The target is ZapA, a cell division protein from Bacteroidales, and the binder is an antibody Fv.

Target sequence: MDNSQTHMADSNKLVIQLRIGSQMHTISVQRSQEEIYRKAAKLINDKLGRYAQTYPNQTIEKYMSISILDFAVQALQLEQVQNTAPFVASMEALTSEIEDTLKKEDD

Starting design: VH: EVQLQESGPSLVKPSQTLSLTCSVTGDSITSGEWSWIRKFPGNKLEYMGYISSSGYTYYHPSLKSRISITRDTSKNQHYLQLSSVTTEDTATYYCANGLLEYWGEGTLVTVSA VL: DIVLTQSPATLSVTPGDSVSLSCRASQSVFEALHWYQQKSHESPRLLIKYVKHLVSGIPSRFSGSGSGTDFTLSINSVETEDFGMYFCQQDFTDPITFGGGTKLEIK

Here is the predicted structure of the unmutated complex.
């Protein structure tokens, strides 16, 4: 009984059905995450549809593979941006401070 | 077994708000998604939108400025509101589950002066 | 929006005939294509999901085939209770859309 500690937290879990391609997926998600999961499924299907229009007569597996690659590349690019953002913000703050100092010396 | 029943007025005047209730028995509305569909004269079916188990809503883009789907979990009901109606909104309105497997009986709403 | 075009608009047959109803999509919906029957004064009834998967309780004289953009609902040996409207529906991409319907009527 005492090691079943996750059940009360799991009351905020939802079981939802998402269609991705031609398959229905039953997924357990946190209630707060339902919207982003639904938006993600729509984004995937939109991409599959665009690939099918651009490159007709391919298998859904090929469209899925290209879509997975594109999303993986985007995820890696976002990771790179996040790793450099604090440094850029620090450099911008220092630049602004220098410019303010130079303006005051003319007085 | 899941059963759905639409209810509401059968006659609505132009420029008013159409309001319908879907009563669900045999399942909790918090355990799935619930849709509204309408059928125009001439047999054209239009998917209108849904409300999810968490209250997230999706609306058909052509209706987005006029439609609202809400729910009352204590009554196990969900609701359709369509504002600023015209005679072109005359249709039979159905509620259904999210996979469109179980449909209500439908209710004809006529928009007329 | 994906346009589903059903043909013919009306099909007049004698009980015992075998028939095929066509649904064509304006772009690929892969296998996310479903068929409904609607009789006078009734709500739509799901017959077939995902092109070819017969719903429990639907007679085996109904079958579906196709993929991509071209789909067929077949009724082997039409019975008197089969007369009514038939609709195809796609849920591959938003918005969900329905075909214009085929009326199956007694000759």
């Amino acid at each position: 009984m005492d090691n079943s500690q996750t059940h009360m937290a799991d009351s905020n879990k939802l079981v939802i059905q998402l269609r991705i391609g031609s398959q229905m997926h039953t997924i357990s998600v946190q209630r707060s995450q339902e919207e982003i999961y639904r938006k993600a499924a729509k984004l995937i299907n939109d991409k599959l549809g665009r690939y099918a229009q651009t490159y007709p007569n391919q298998t859904i597996e090929k469209y899925m593979s290209i879509s997975i690659l594109d999303f993986a590349v985007q995820a890696l690019q976002l990771e790179q941006v996040q790793n450099t953002a604090p440094f850029v913000a620090s450099m911008e703050a220092l630049t602004s401070e220098i410019e303010d100092t130079l303006k005051k010396e003319d007085d | 077994e899941v059963q759905l029943q639409e209810s509401g007025p059968s006659l609505v005047k132009p420029s008013q708000t159409l309001s319908l209730t879907c009563s669900v028995t045999g399942d909790s509305i918090t355990s799935g998604e619930w849709s509204w569909i309408r059928k125009f004269p001439g047999n054209k079916l239009e998917y209108m939108g849904y409300i999810s188990s968490s209250g997230y809503t999706y609306y058909h883009p052509s209706l987005k400025s006029r439609i609202s789907i809400t729910r009352d979990t204590s009554k196990n009901q969900h609701y359709l509101q369509l504002s600023s109606v015209t005679t072109e909104d005359t249709a039979t309105y159905y509620c259904a589950n999210g996979l469109l497997e179980y449909w209500g009986e439908g209710t004809l709403v006529t928009v007329s002066a | 929006d994906i346009v589903l075009t059903q043909s013919p608009a009306t099909l007049s047959v004698t009980p015992g005939d075998s028939v095929s109803l066509s649904c064509r999509a304006s772009q690929s919906v892969f296998e996310a294509l479903h068929w409904y029957q609607q009789k006078s004064h009734e709500s739509p009834r799901l017959l077939i999901k995902y092109v070819k998967h017969l719903v429990s309780g639907i007679p085996s004289r109904f079958s579906g085939s196709g993929s991509g953009t071209d789909f067929t609902l077949s009724i082997n040996s039409v019975e008197t209770e089969d007369f009514g409207m038939y609709f195809c529906q796609q849920d591959f991409t938003d918005p969900i859309t329905f075909g214009g319907g085929t009326k199956l009527e007694i000759k």

The site combines a helical surface, including Glu34, Arg38, Lys42 and Leu48, with strands and a loop that carry Leu14, Arg19, Ser22 and Met24. Numbering runs sequentially along each chain and follows no antibody scheme. All complexes here are modeled, and the binding outcomes are predictions drawn from them, not measurements.

## Variant 1

Heavy-chain S52D + light-chain Y50K is predicted to bind much worse than the starting design. Ser52 in CDR-H2 hydrogen-bonds to target Glu34, while Tyr50 in CDR-L2 only grazes target Ser22 and Met24. The variant has no reliable pose. Aspartate may repel Glu34, but the two mutations cannot be judged separately.

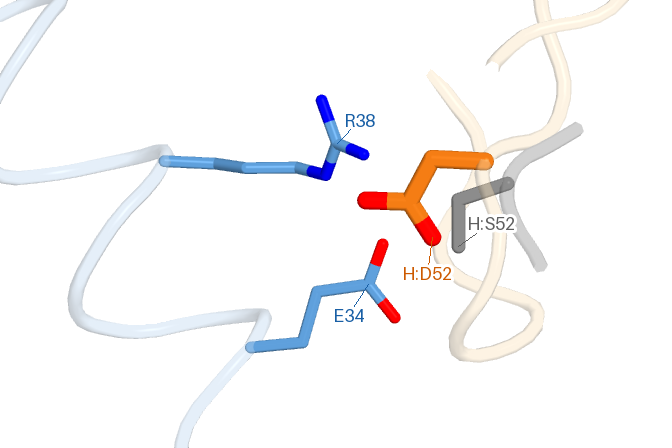
Heavy-chain S52D overlaid on the earlier pose near target Glu34 and Arg38, with the old side chain gray, the new one orange and target residues blue. In every panel, a dashed line is a polar contact in that particular model; a bond that most other predictions lack is treated as absent in the text.

## Variant 2

With heavy-chain E33L + S53W, predicted binding is weaker. Glu33 in CDR-H1 packs against target Arg38 and forms a salt bridge with it, and Ser53 brushes target Leu14. Leucine cannot pair with a charge and tryptophan adds bulk, so either could contribute, though the new placement is uncertain.

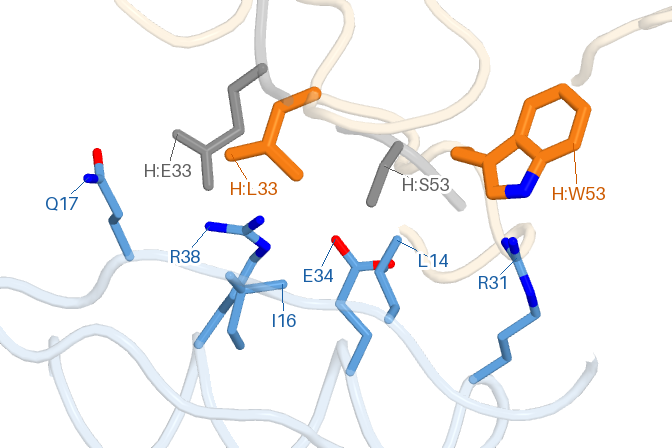
Heavy-chain E33L + S53W with target Leu14, Ile16, Gln17, Arg31, Glu34 and Arg38.

## Variant 3

Heavy-chain S54P + L99F makes predicted binding far weaker. Ser54 rests on target Leu14 and hydrogen-bonds to Glu34, while Leu99 in CDR-H3 lies against target Met24. Proline removes a hydroxyl and phenylalanine needs more room, but no dependable pose shows which matters.

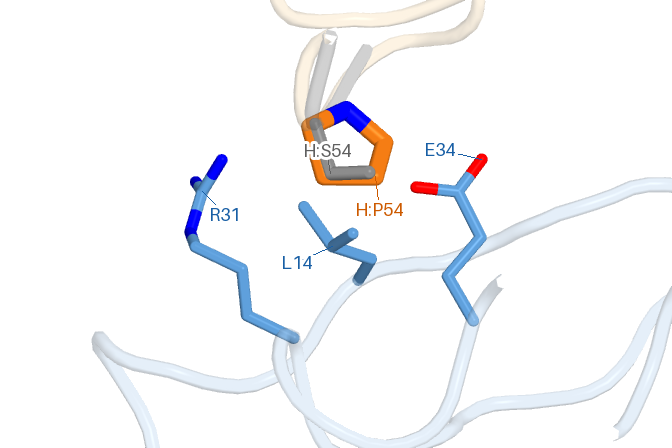
Heavy-chain S54P overlaid on the earlier pose near target Leu14, Arg31 and Glu34.

## Variant 4

Heavy-chain S52P is predicted to bind worse. Proline cannot make the serine's hydrogen bond to target Glu34, and its ring restricts the backbone. The modeled placement is unreliable, so distortion of CDR-H2 is only a possibility.

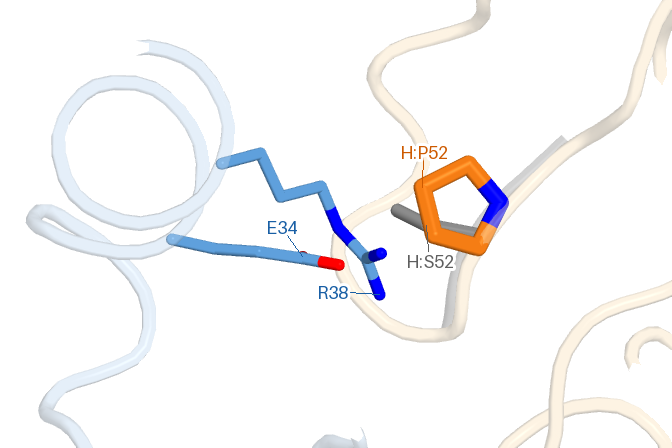
Heavy-chain S52P overlaid on the earlier pose near target Glu34 and Arg38.

## Variant 5

Heavy-chain Y58E is predicted to bind better. Tyr58 in CDR-H2 has no lasting contact with the target, whereas glutamate forms a salt bridge with target Lys42, the likely source of the gain. A close approach between heavy-chain framework Arg71 and target Arg31, both positive, also disappears. This variant becomes the working design.

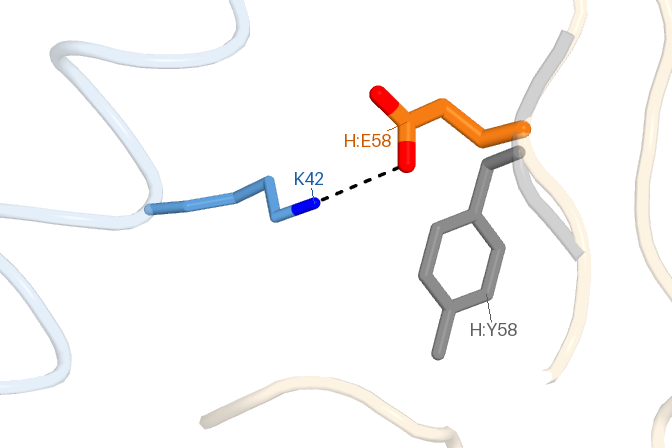
Heavy-chain Y58E with target Lys42.

## Variant 6

Predicted binding is much weaker for heavy-chain E33D + light-chain F92K than for the working design. Glu33 pairs with target Arg38, and Phe92 in CDR-L3 packs against target Gly21, Asn45 and Leu48, with a backbone hydrogen bond to Asn45. No trustworthy pose emerges. Aspartate keeps the charge, so trading an aromatic ring for lysine seems the likelier cause.

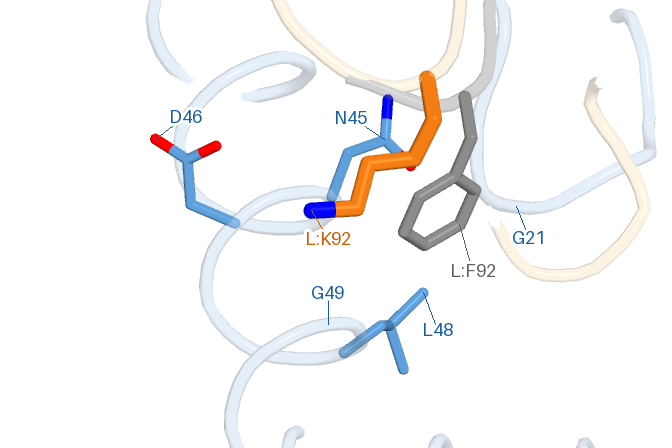
Light-chain F92K with target Gly21, Asn45, Asp46, Leu48 and Gly49.

## Variant 7

Heavy-chain S31R leaves predicted binding about the same. Neither serine nor arginine at this CDR-H1 position keeps contact with the target, so the added charge apparently finds no partner. The mutation is not kept.

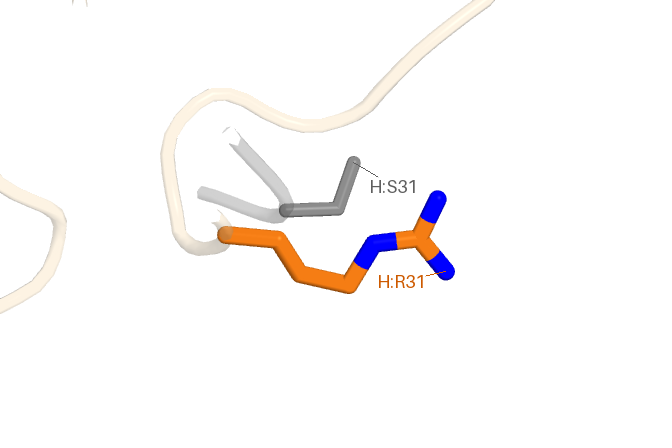
Heavy-chain S31R, with no target residue close enough to draw.

## Variant 8

Light-chain F30S is predicted to bind far worse. Phe30 in CDR-L1 sits against a hydrophobic patch formed by target Leu48, Ala52, Ile60 and Tyr63. Small, polar serine probably leaves that patch uncovered, and the variant finds no convincing pose.

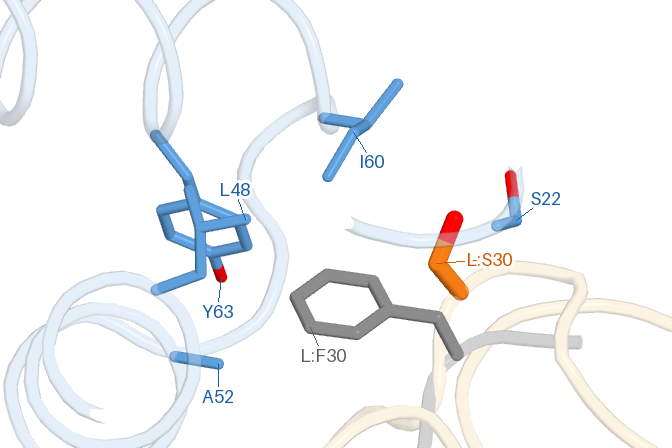
Light-chain F30S with target Ser22, Leu48, Ala52, Ile60 and Tyr63.

## Variant 9

For light-chain F30V, predicted binding is also much weaker. Valine is nonpolar but probably too short to span the patch as the phenyl ring does. Its placement is uncertain, yet the result suggests that hydrophobicity alone is not enough.

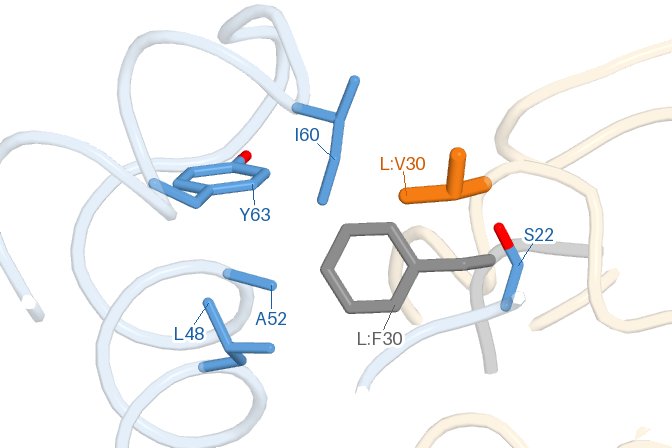
Light-chain F30V with target Ser22, Leu48, Ala52, Ile60 and Tyr63.

## Variant 10

Light-chain F30E weakens predicted binding sharply, again without a reliable pose. Glutamate is longer than valine, but would bring a charge to a largely nonpolar surface. Together, the three substitutions point to a need for a large hydrophobic side chain, and Phe30 stays.

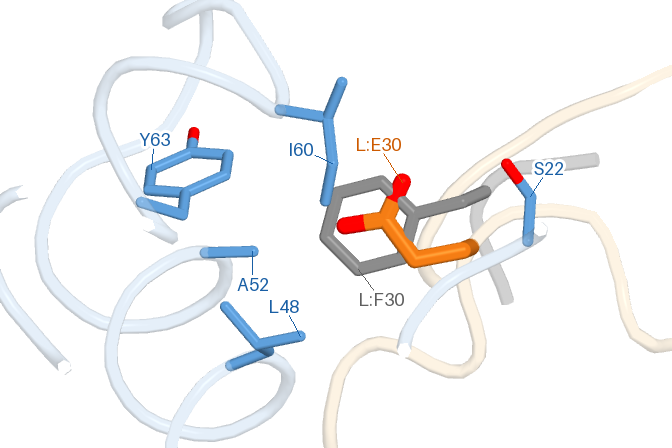
Light-chain F30E with target Ser22, Leu48, Ala52, Ile60 and Tyr63.

## Variant 11

With heavy-chain S53K, predicted binding is essentially unchanged. Serine only skims target Val15, while lysine hydrogen-bonds to its backbone. That bond may do little more than replace one to water, and the mutation is dropped.

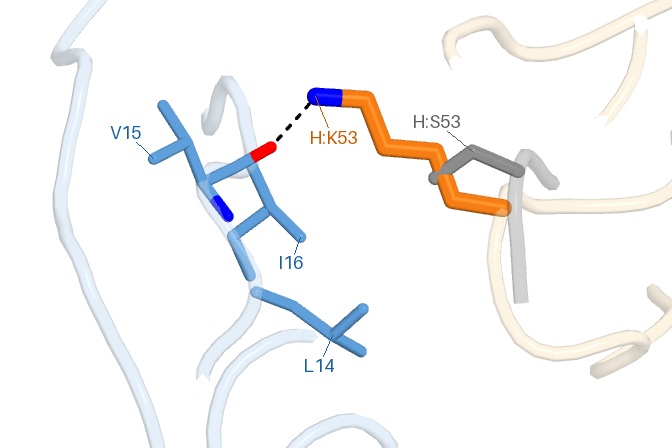
Heavy-chain S53K with target Leu14, Val15 and Ile16.

## Variant 12

Heavy-chain Y50W + S54W is predicted to bind much worse. In CDR-H2, Tyr50 packs against and hydrogen-bonds to target Arg38, while Ser54 contacts target Leu14 and Glu34. The tryptophans remove both hydroxyls and may crowd the interface, but the pose is unresolved and neither can be singled out.

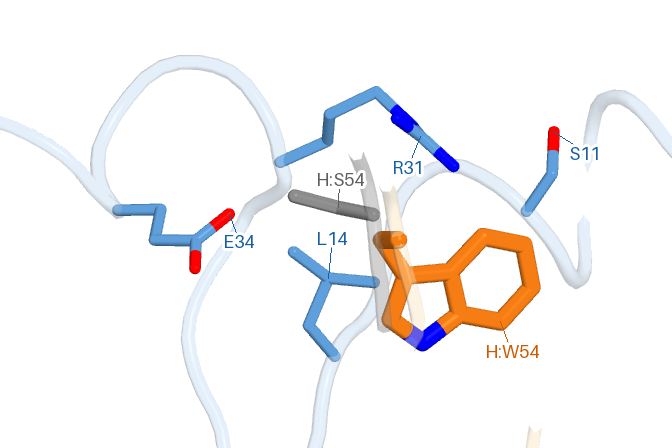
Heavy-chain S54W with target Ser11, Leu14, Arg31 and Glu34.

## Variant 13

Heavy-chain S52G is predicted to bind about as well as the working design. Glycine loses the hydrogen bond to target Glu34, making only glancing contact with it and Arg38. However, the backbone of heavy-chain Ser53 now bonds to Glu34, Ser53 takes over from Ser54 against target Leu14, and heavy-chain Glu33 packs on Arg38.

The loop seems to compensate, which suggests that proline's problem is its shape or rigidity more than the missing hydroxyl. Ser52 is retained.

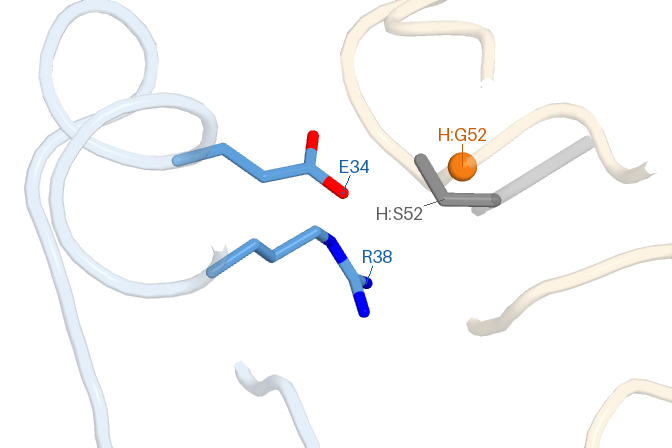
Heavy-chain S52G with target Glu34 and Arg38.

## Variant 14

Light-chain Y50E makes predicted binding much stronger. Where tyrosine only grazes target Ser22 and Met24, glutamate packs against target Arg19 and forms a salt bridge. Heavy-chain Leu99 gains packing on target Gln17 and Met24, as does light-chain Glu31 on Ser22. Light-chain Asp91 loses its backbone hydrogen bond to Arg19, and light-chain Asp94 its packing on target Lys42.

Charge pairing with Arg19 probably drives the gain, which would also fit the poor showing of variant 1, with lysine here. The working design now includes this mutation.

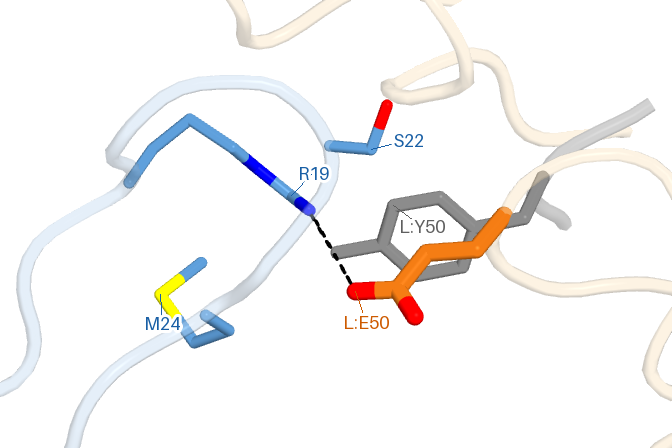
Light-chain Y50E with target Arg19, Ser22 and Met24.

## Variant 15

Heavy-chain E33D + light-chain T93R is predicted to bind better. Asp33 preserves the salt bridge with target Arg38. In CDR-L3, Thr93 has no persistent contact, whereas arginine lies against target Asn45 and Asp46 and pairs with the latter, despite approaching the positive target Arg50. Light-chain Phe92 also gains packing on target Leu48.

Both mutations are carried forward, though neither can be credited alone. That Asp33 is tolerated here points further to F92K as the trouble in variant 6.

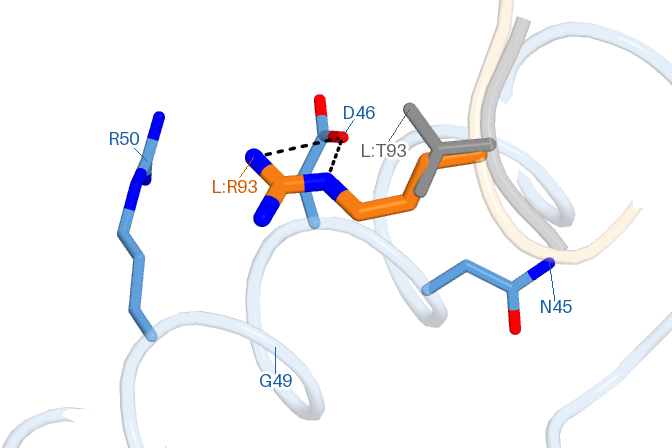
Light-chain T93R with target Asn45, Asp46, Gly49 and Arg50.

## Variant 16

Predicted binding holds about level with light-chain R93Q. Glutamine gives up the salt bridge but hydrogen-bonds to target Asp46 and the Asn45 backbone, and it brings no positive charge near Arg50. These effects may balance, so a charge seems optional here. Arg93 stays.

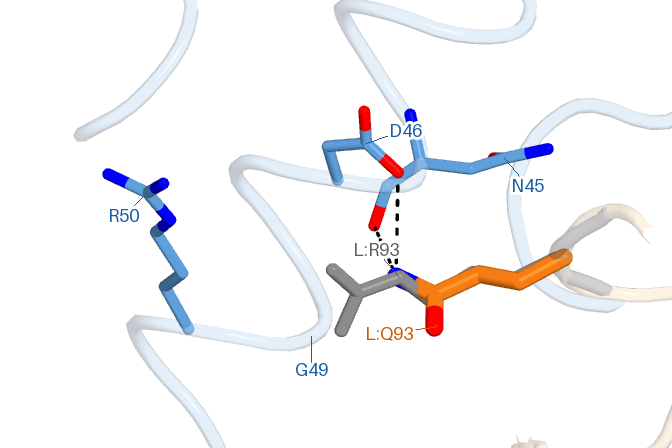
Light-chain R93Q with target Asn45, Asp46, Gly49 and Arg50.

## The final design

The best design is variant 15, carrying heavy-chain E33D + Y58E and light-chain Y50E + T93R. It has a confidently modeled interface and is predicted to bind far better than the starting design.

Final sequence: VH: EVQLQESGPSLVKPSQTLSLTCSVTGDSITSGDWSWIRKFPGNKLEYMGYISSSGYTEYHPSLKSRISITRDTSKNQHYLQLSSVTTEDTATYYCANGLLEYWGEGTLVTVSA VL: DIVLTQSPATLSVTPGDSVSLSCRASQSVFEALHWYQQKSHESPRLLIKEVKHLVSGIPSRFSGSGSGTDFTLSINSVETEDFGMYFCQQDFRDPITFGGGTKLEIK

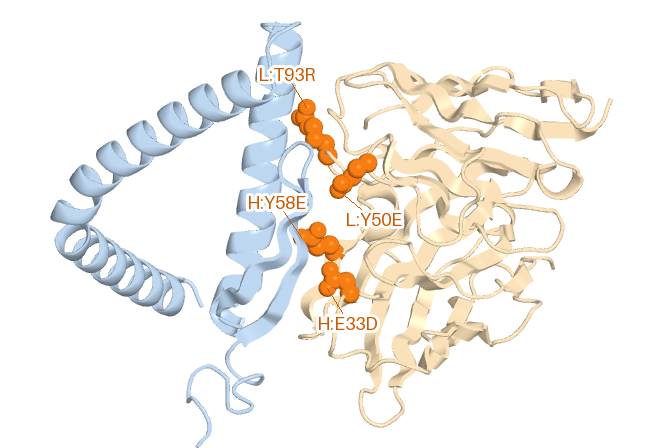
The final complex, with the target pale blue, the binder pale orange and side chains that differ from the start as orange spheres.

## What this target wants

The predictions favor acidic side chains facing the target's basic ones: light-chain Glu50 and Asp91 at Arg19, heavy-chain Glu58 and light-chain Asp94 at Lys42, and heavy-chain Asp33 or Glu33 at Arg38. Light-chain Y50E gives the largest predicted gain.

They also favor a large hydrophobic group at light-chain 30, where phenylalanine covers target Leu48, Ile60 and Tyr63, and probably at light-chain 92. At light-chain 93, arginine and glutamine serve about equally beside target Asp46. Heavy-chain Tyr50 and Tyr56 pack against target Arg38, and Leu99 against Gln17 and Met24, while small residues at heavy-chain 52 and 54 appear to suit the surface around Glu34.

The predictions argue against serine, valine or glutamate at light-chain 30 and proline at heavy-chain 52. Tryptophans in CDR-H2, removal of the acid at heavy-chain 33, and lysine at light-chain 50 or 92 also look unfavorable, though these appear only in paired mutations.